Student: The target is the DUF2442 domain-containing protein from Cellvibrio sp. PSBB006.

Target sequence: MPELSVKKAKHIKSHILDIEFSDGEHRLVDFAPFIFSVGHPDYERYKSESGFLTFKIEDGNLNWDDYTMIFPVEDLYSGKLAR

Starting minibinder sequence: LKKELDRIADVLANLGTYTPEEVLQIVKEIKEEVLAVLTDPEAISTVDRILTKQISLKAYDLKNGYYALLYFSAYRALSLVYNRVKREYLKALQ

Co-folded model of the target and the binder:
């Protein structure tokens, strides 16, 4: 079986993305609970939508600012972002 | 590659048993060990970018007492690296 990866991510509203995975499944993922709780200065820009929407899809992963903010694909698929 | 995957898996399974200082050192060691054995240029670039950034962030976390974040981000970084190295390992088996 091919490895699970992120294929597409569409902004729905606020900090919610509709993520399409390599198996064709979609998940609505809300990043706000992490972003607004983390407190680290390097993550502050992501509290605004414009900062949040700077992500790229690279190597099958969501990537903010050259791997500053990252999430294992498995966690995005299961919805478990608070680890 | 199998040896490196086994090391990363063991670290992930026991991450909570290390001190924050040990976590940073382990991430540095994994970077060196993995980059020494990868051959695919895209894999090398990806692992190097992930771990170089994450080592810098963890050095900041350690200095400033952000220990919970240090552990969360170590888990995430090592998970991404594990998956990327696993992809190379599986290609080598074919």
């Amino acid at each position: 079986m091919p490895e699970l990866s992120v294929k597409k991510a569409k902004h729905i509203k606020s900090h919610i993305l509709d993520i399409e995975f390599s198996d064709g499944e979609h998940r609505l993922v809300d990043f706000a609970p992490f972003i607004f709780s983390v407190g680290h200065p390097d993550y502050e820009r992501y509290k605004s939508e414009s900062g949040f929407l700077t992500f790229k899809i690279e190597d099958g992963n969501l990537n903010w600012d050259d791997y500053t903010m990252i999430f294992p694909v498995e966690d995005l698929y299961s919805g478990k972002l608070a680890r | 590659l199998k040896k490196e995957l086994d090391r990363i898996a063991d670290v992930l399974a026991n991450l909570g048993t290390y001190t924050p200082e040990e976590v940073l050192q382990i991430v540095k060691e994994i970077k060196e060990e993995v980059l020494a054995v990868l051959t695919d240029p895209e894999a090398i670039s990806t692992v190097d970018r992930i771990l170089t950034k994450q080592i810098s962030l963890k050095a900041y976390d350690l200095k400033n007492g952000y220990y919970a974040l240090l552990y969360f981000s170590a888990y995430r970084a090592l998970s991404l690296v594990y998956n990327r190295v696993k992809r190379e390992y599986l290609k080598a088996l074919q």

Every structure and outcome here is a computed prediction, with no binding measurements behind it.

What does the change Y75Q do to the binder?

Tutor: It underperforms the starting design, our template, in silico. Tyr75, on the binder's fourth helix, lies against the target's Pro72, Asp75 and Arg83 and hydrogen-bonds to that aspartate. Glutamine keeps only the Arg83 contact, which suggests that a broad ring with a polar tip suits this spot.

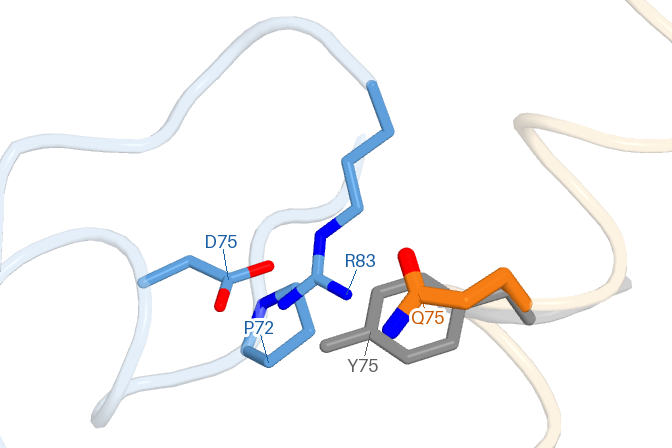
Y75Q near target Pro72, Asp75 and Arg83, with the old side chain gray, the new one orange and target residues blue. Here and below, any dashes link polar atoms that lie close in one sampled model; some don't hold up in repeat predictions, and the text doesn't count them.

Student: What about L57T, Y66S and R84N together?

Tutor: The modelled interface deteriorates sharply, and no reliable binding arrangement emerges. In the template, Leu57 on the third helix touches target Asp42 and Thr68, the loop residue Tyr66 touches target His40, and Arg84 on the fourth helix forms a salt bridge with target Asp59. All three replacements are smaller, but their effects cannot be separated.

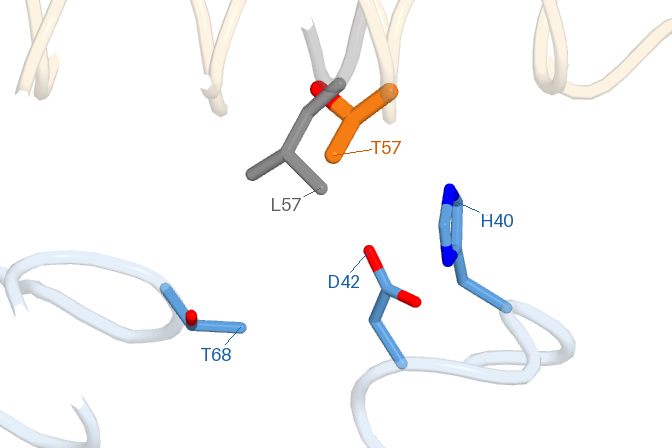
L57T with target His40, Asp42 and Thr68.

Student: And L57I alone?

Tutor: That is predicted to be neutral, so the template keeps leucine. Isoleucine still meets the target's Thr68 and trades Asp42 for His40. The two side chains have the same size and nonpolar character, and either seems to fit.

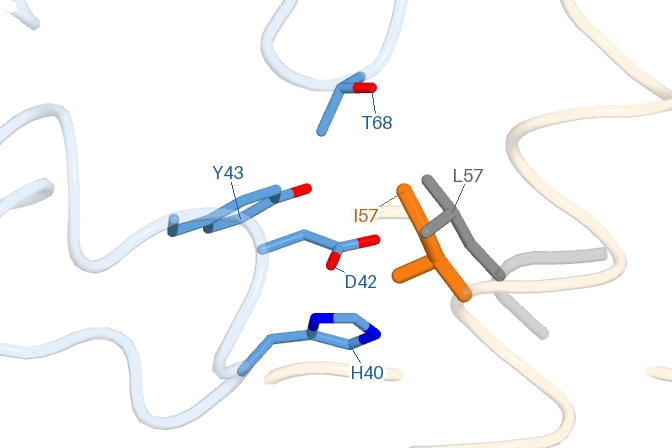
L57I beside target His40, Asp42, Tyr43 and Thr68.

Student: How does R49Y fare?

Tutor: It underperforms by a wide margin in silico. Arg49, on the third helix, forms salt bridges with the target's Glu58 and Asp66 while resting against Tyr67. Tyrosine preserves the Tyr67 contact but has no charge to offer the acids, which probably explains the drop.

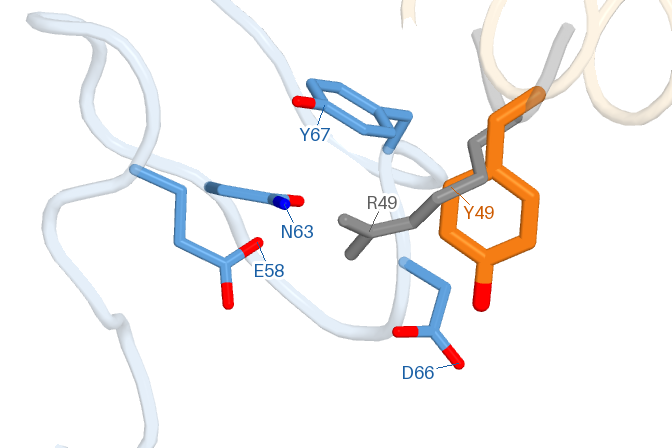
R49Y with target Glu58, Asp66 and Tyr67.

Student: What happens with K53L, a turn further along that helix?

Tutor: The change is predicted to be deleterious. Lys53 both touches and hydrogen-bonds to target Thr68. Leucine lies against Thr68 and Tyr67, but its side chain cannot make that bond. Nearby, the binder's Gln54 loses its hydrogen bond to the Tyr67 backbone and Leu57 loses Thr68, so the lysine may help seat this whole stretch.

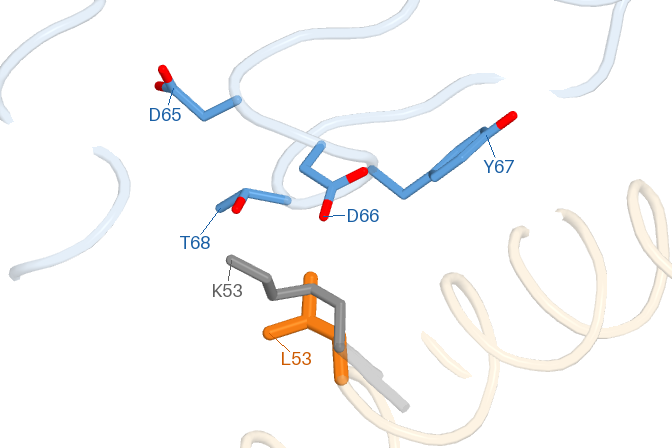
K53L beside target Asp66, Tyr67 and Thr68.

Student: What does Y75D give?

Tutor: The modelled interface deteriorates. The short aspartate makes no lasting contact with the target, and binder Leu80 loses target Tyr67. Elsewhere, the target's Asp59 gains a hydrogen bond from binder Thr46, but also a like-charged neighbour in binder Glu42. As with glutamine, losing the tyrosine's contacts is the likely cost.

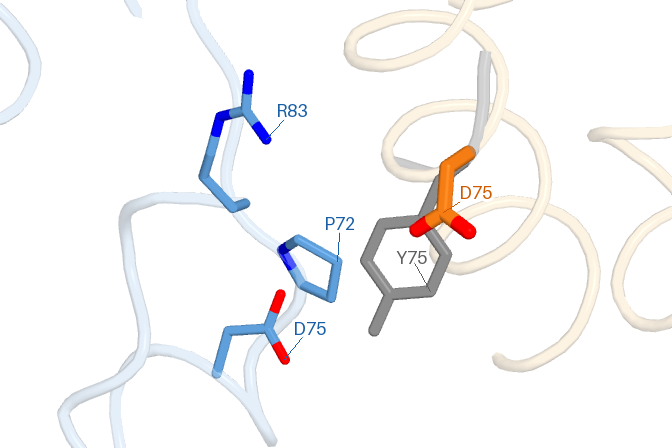
Y75D near target Pro72, Asp75 and Arg83.

Student: Suppose we combine L57I, R84I and Y89F.

Tutor: This candidate is predicted to be strongly deleterious. Ile57 meets the target's His40, Tyr43 and Thr68, while position 89, on the fourth helix, has no steady contact before or after. Ile84 only grazes target Asp59, where arginine makes a salt bridge. Since L57I alone is neutral, that lost charge pair is the main suspect, though R84I is not tested alone.

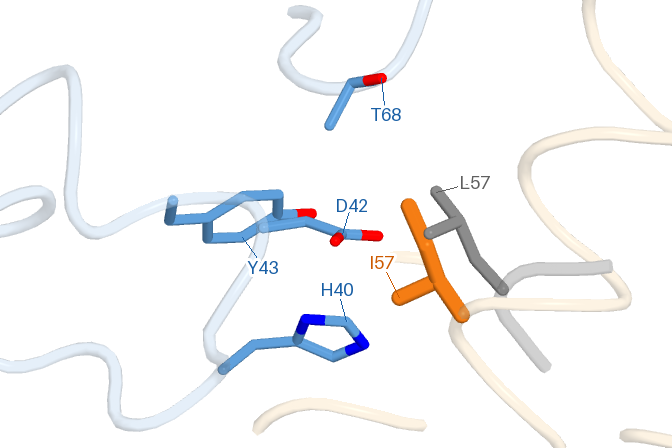
L57I with target His40, Asp42, Tyr43 and Thr68.

Student: And D61N with A77E and R84G?

Tutor: They underperform severely in silico, leaving no dependable model of the complex. In the template, Asp61 on the third helix hydrogen-bonds to target His40, and Ala77 on the fourth just brushes target Ile70. Glutamate could put a charge near that nonpolar residue, while glycine removes the Arg84 salt bridge and tends to loosen helices. Any of the three might contribute.

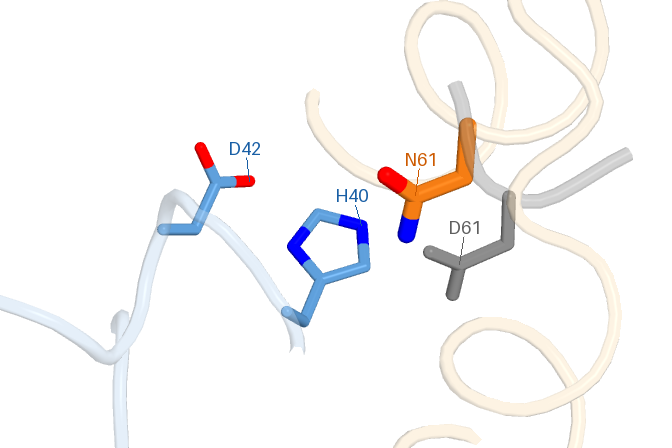
D61N near target His40 and Asp42.

Student: What is the effect of R76M?

Tutor: The modelled interface holds about level, and the template stays. Arg76, on the fourth helix, lies against the target's Phe34, Ile70, Phe71 and Pro72 and hydrogen-bonds to the Leu81 backbone. Methionine gives up the bond but keeps the packing. Much of the arginine's value therefore seems to come from its hydrocarbon stem lying on this nonpolar patch.

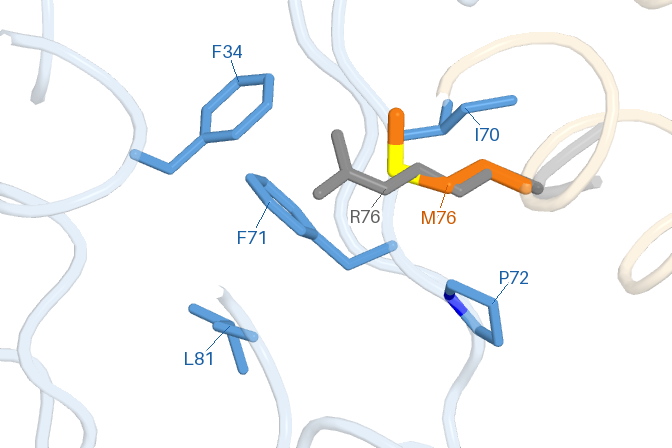
R76M among target Phe34, Ile70, Phe71, Pro72 and Leu81.

Student: How about K53G?

Tutor: It is predicted to be highly deleterious, more so than leucine. Glycine loses both the packing and the hydrogen bond to target Thr68, and binder Tyr75 slips off target Pro72. Extra flexibility in the helix may add to the damage.

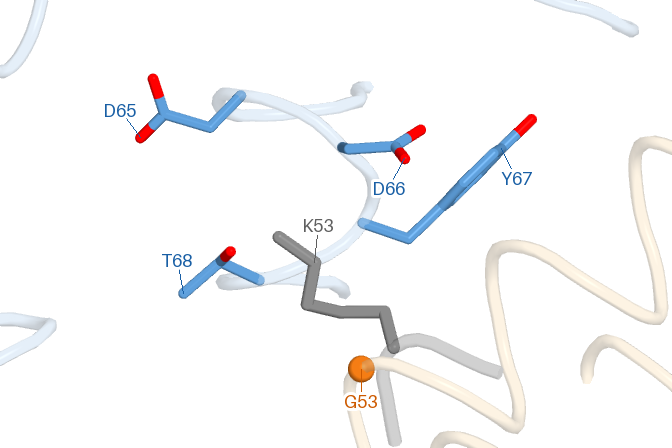
K53G beside target Asp66, Tyr67 and Thr68.

Student: And K53S?

Tutor: Here too the modelled interface deteriorates greatly. Serine only skims the target's Asp66, Tyr67 and Thr68, and binder Tyr75 and Leu80 lose target Pro72 and Tyr67, respectively, despite gains elsewhere. Position 53 appears to need reach as well as a polar tip: leucine offers some of the first, serine only the second.

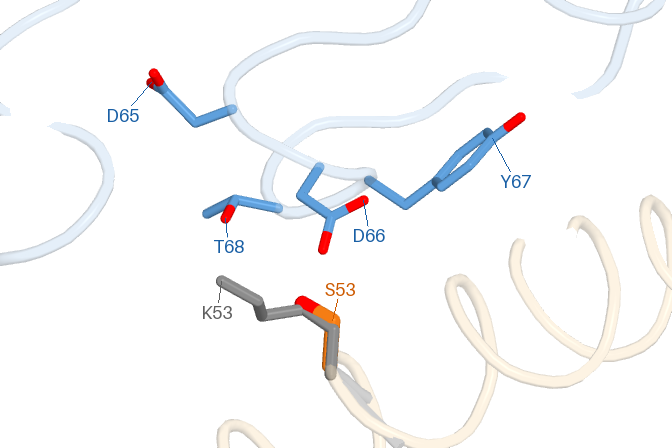
K53S with target Asp66, Tyr67 and Thr68.

Student: What comes of L57I, D61F and F72D together?

Tutor: This candidate outperforms the template in silico and takes its place, carrying all three changes forward. Ile57 touches the target's His40, Tyr43 and Thr68. Phe61 lies against His40 in place of the aspartate's hydrogen bond, a reasonable pairing of rings. On the fourth helix, Asp72 only grazes target Phe34 and Arg83, whereas phenylalanine rests on Arg83, though its charge may suit that arginine.

Elsewhere, binder Lys53 gains target Tyr67, and binder Arg76 moves its backbone hydrogen bond from target Leu81 to Ile70. L57I alone is neutral, so the gain presumably involves the other changes, but neither can be singled out.

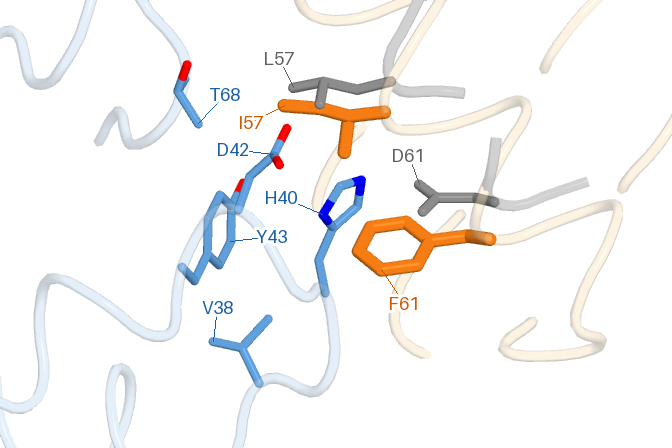
L57I and D61F around target His40, Asp42, Tyr43 and Thr68.

Student: On that template, what do K53Y, I57L and Y60F do?

Tutor: They underperform it heavily in silico. Lys53 here hydrogen-bonds to the target's Thr68 and the backbone of Asp65. Tyrosine still touches Thr68 but bonds to target Asp42 instead. Leu57 retains only His40, while Phe60, on the third helix, touches target His40 and Pro41 just as tyrosine does. Losing the lysine's bonds is a plausible cause, although the changes come as a set.

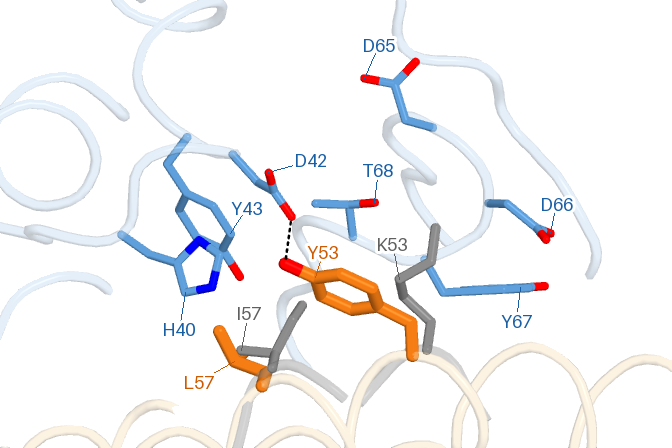
K53Y and I57L near target His40, Asp42, Tyr43, Asp65 and Thr68.

Student: What about L80I?

Tutor: It is predicted to be strongly deleterious. Leu80, on the fourth helix, sits against the target's Asn61, Ile70 and Pro72. Isoleucine trades Asn61 for Phe71, while binder Tyr75 loses target Asp75 and binder Arg76 loses its bond to the Ile70 backbone. Branching closer to the backbone may shift how the helix sits, so a swap tolerated at position 57 need not transfer here.

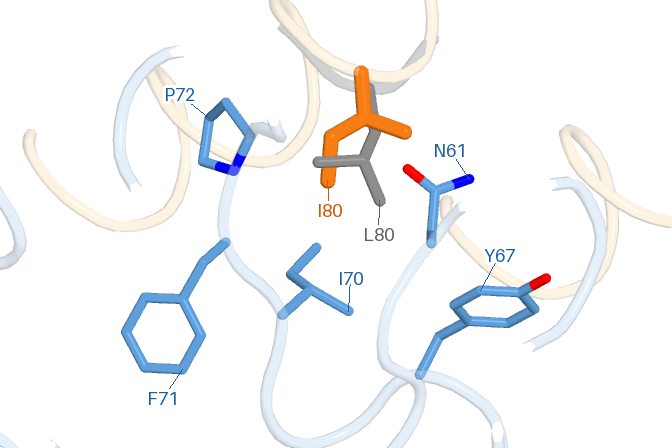
L80I among target Asn61, Ile70, Phe71 and Pro72.

Student: And Y75N, L80F and R87S in one candidate?

Tutor: The modelled interface deteriorates steeply. Asn75 loses the tyrosine's contacts with target Asp75 and Arg83. Ser87, further along the same helix, gives up the arginine's salt bridges to target Glu3 and Asp59. The bulkier Phe80 reaches target Tyr67 and Phe71 but leaves Pro72, and binder Arg49 loses its salt bridge to target Glu58. With so much disturbed, no single cause can be assigned.

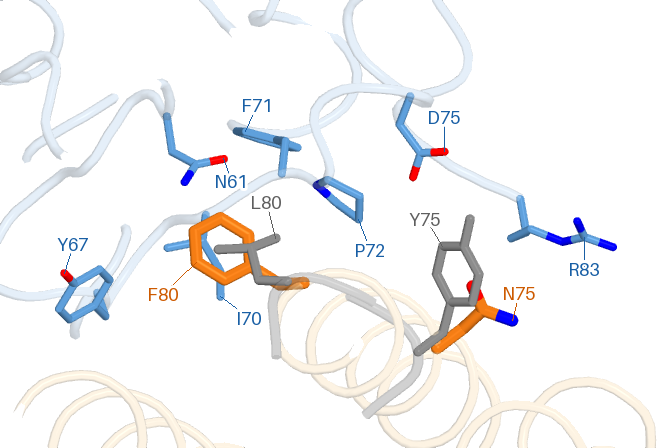
L80F and Y75N with target Asn61, Tyr67, Ile70, Phe71, Pro72, Asp75 and Arg83.

Student: How does L80S compare?

Tutor: It underperforms the template greatly in silico. Serine keeps only target Ile70, and binder Gln54 loses its contact with that residue. A small polar group probably leaves this largely nonpolar site underfilled. Taken with isoleucine, that points to a need for both leucine's bulk and its shape.

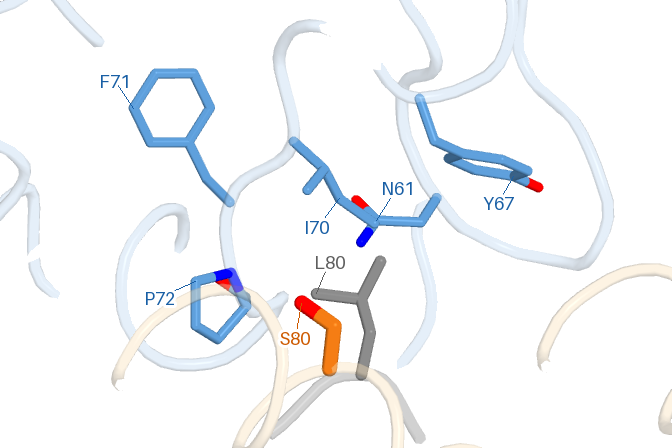
L80S near target Asn61, Ile70 and Pro72.

Student: What follows from R49H, I57T and Y60F?

Tutor: The combination is predicted to be very deleterious. His49 touches target Tyr67 and hydrogen-bonds to Asp66, but both salt bridges are gone. Thr57 hardly reaches target His40 and loses Tyr43 and Thr68, while Phe60 keeps the tyrosine's contacts. The result agrees with R49Y on the value of a positive charge, though the smaller residue at 57 may also matter.

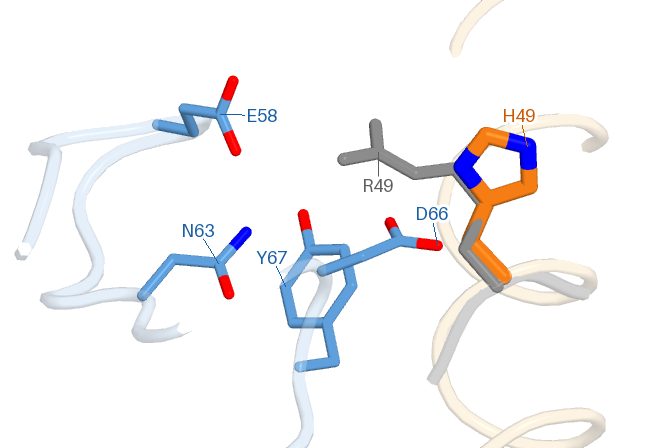
R49H with target Glu58, Asp66 and Tyr67.

Student: And R76K?

Tutor: The modelled interface improves, and Lys76 enters the template. Lysine keeps the target's Phe71 and Pro72, trades Phe34 for packing on Ile70, and hydrogen-bonds to the backbone of Leu81 instead of Ile70. Binder Asp72 gains target Ala82, and binder Leu80 regains target Tyr67. Like arginine and methionine, lysine lays a long chain on the nonpolar patch. Its slimmer tip may let the neighbours settle, though the contacts do not establish that.

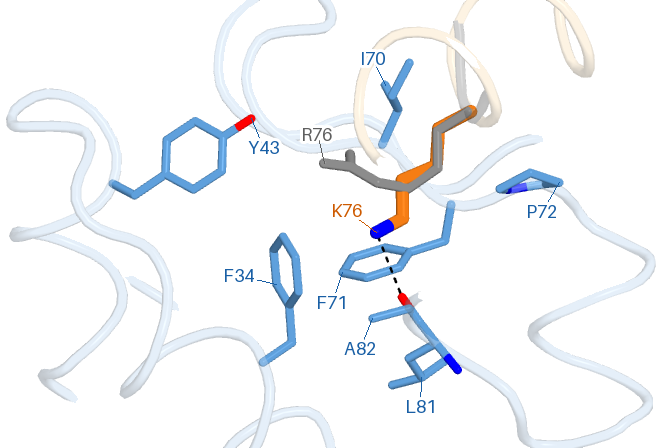
R76K among target Phe34, Ile70, Phe71, Pro72 and Leu81.

Student: Which design comes out best overall?

Tutor: The one carrying L57I, D61F, F72D and R76K. It far outperforms the start in silico, and its interface is predicted with confidence.

Final sequence: LKKELDRIADVLANLGTYTPEEVLQIVKEIKEEVLAVLTDPEAISTVDRILTKQISIKAYFLKNGYYALLYDSAYKALSLVYNRVKREYLKALQ

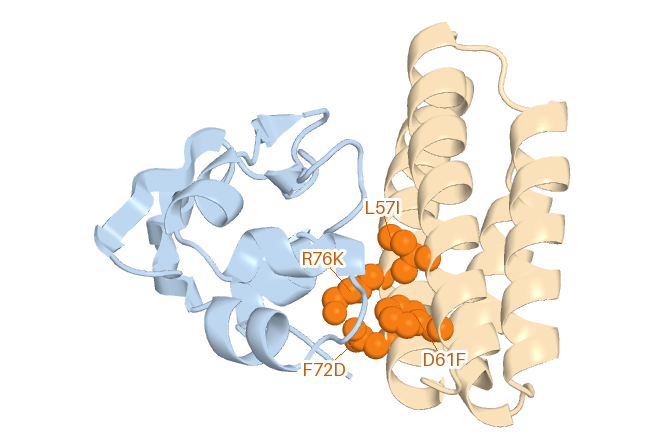
The final complex, with the target pale blue, the binder pale orange and side chains that differ from the start as orange spheres.

Student: So what does this target want from a binder?

Tutor: The predictions favor two helices that pair positive charges with the target's acids and cover its nonpolar patch. On the third helix, they favor Arg49 for target Glu58 and Asp66, and the long, polar-tipped Lys53 for Thr68 and the Asp65 backbone. Position 57 takes isoleucine or leucine, with rings at 60 and 61 against target His40. Phe61, like Asp72, is supported only as part of a combination.

On the fourth helix, they favor Tyr75 against target Asp75 and Arg83, a long chain at 76, preferably lysine, and Leu80 over target Ile70 and Pro72. Arg84 and Arg87 pair with target Asp59, and Arg87 also with Glu3, though both are changed only alongside other positions.

The predictions argue against removing these arginines, shortening or neutralizing Lys53, replacing Tyr75 with a smaller polar residue, and altering the size or branching of Leu80.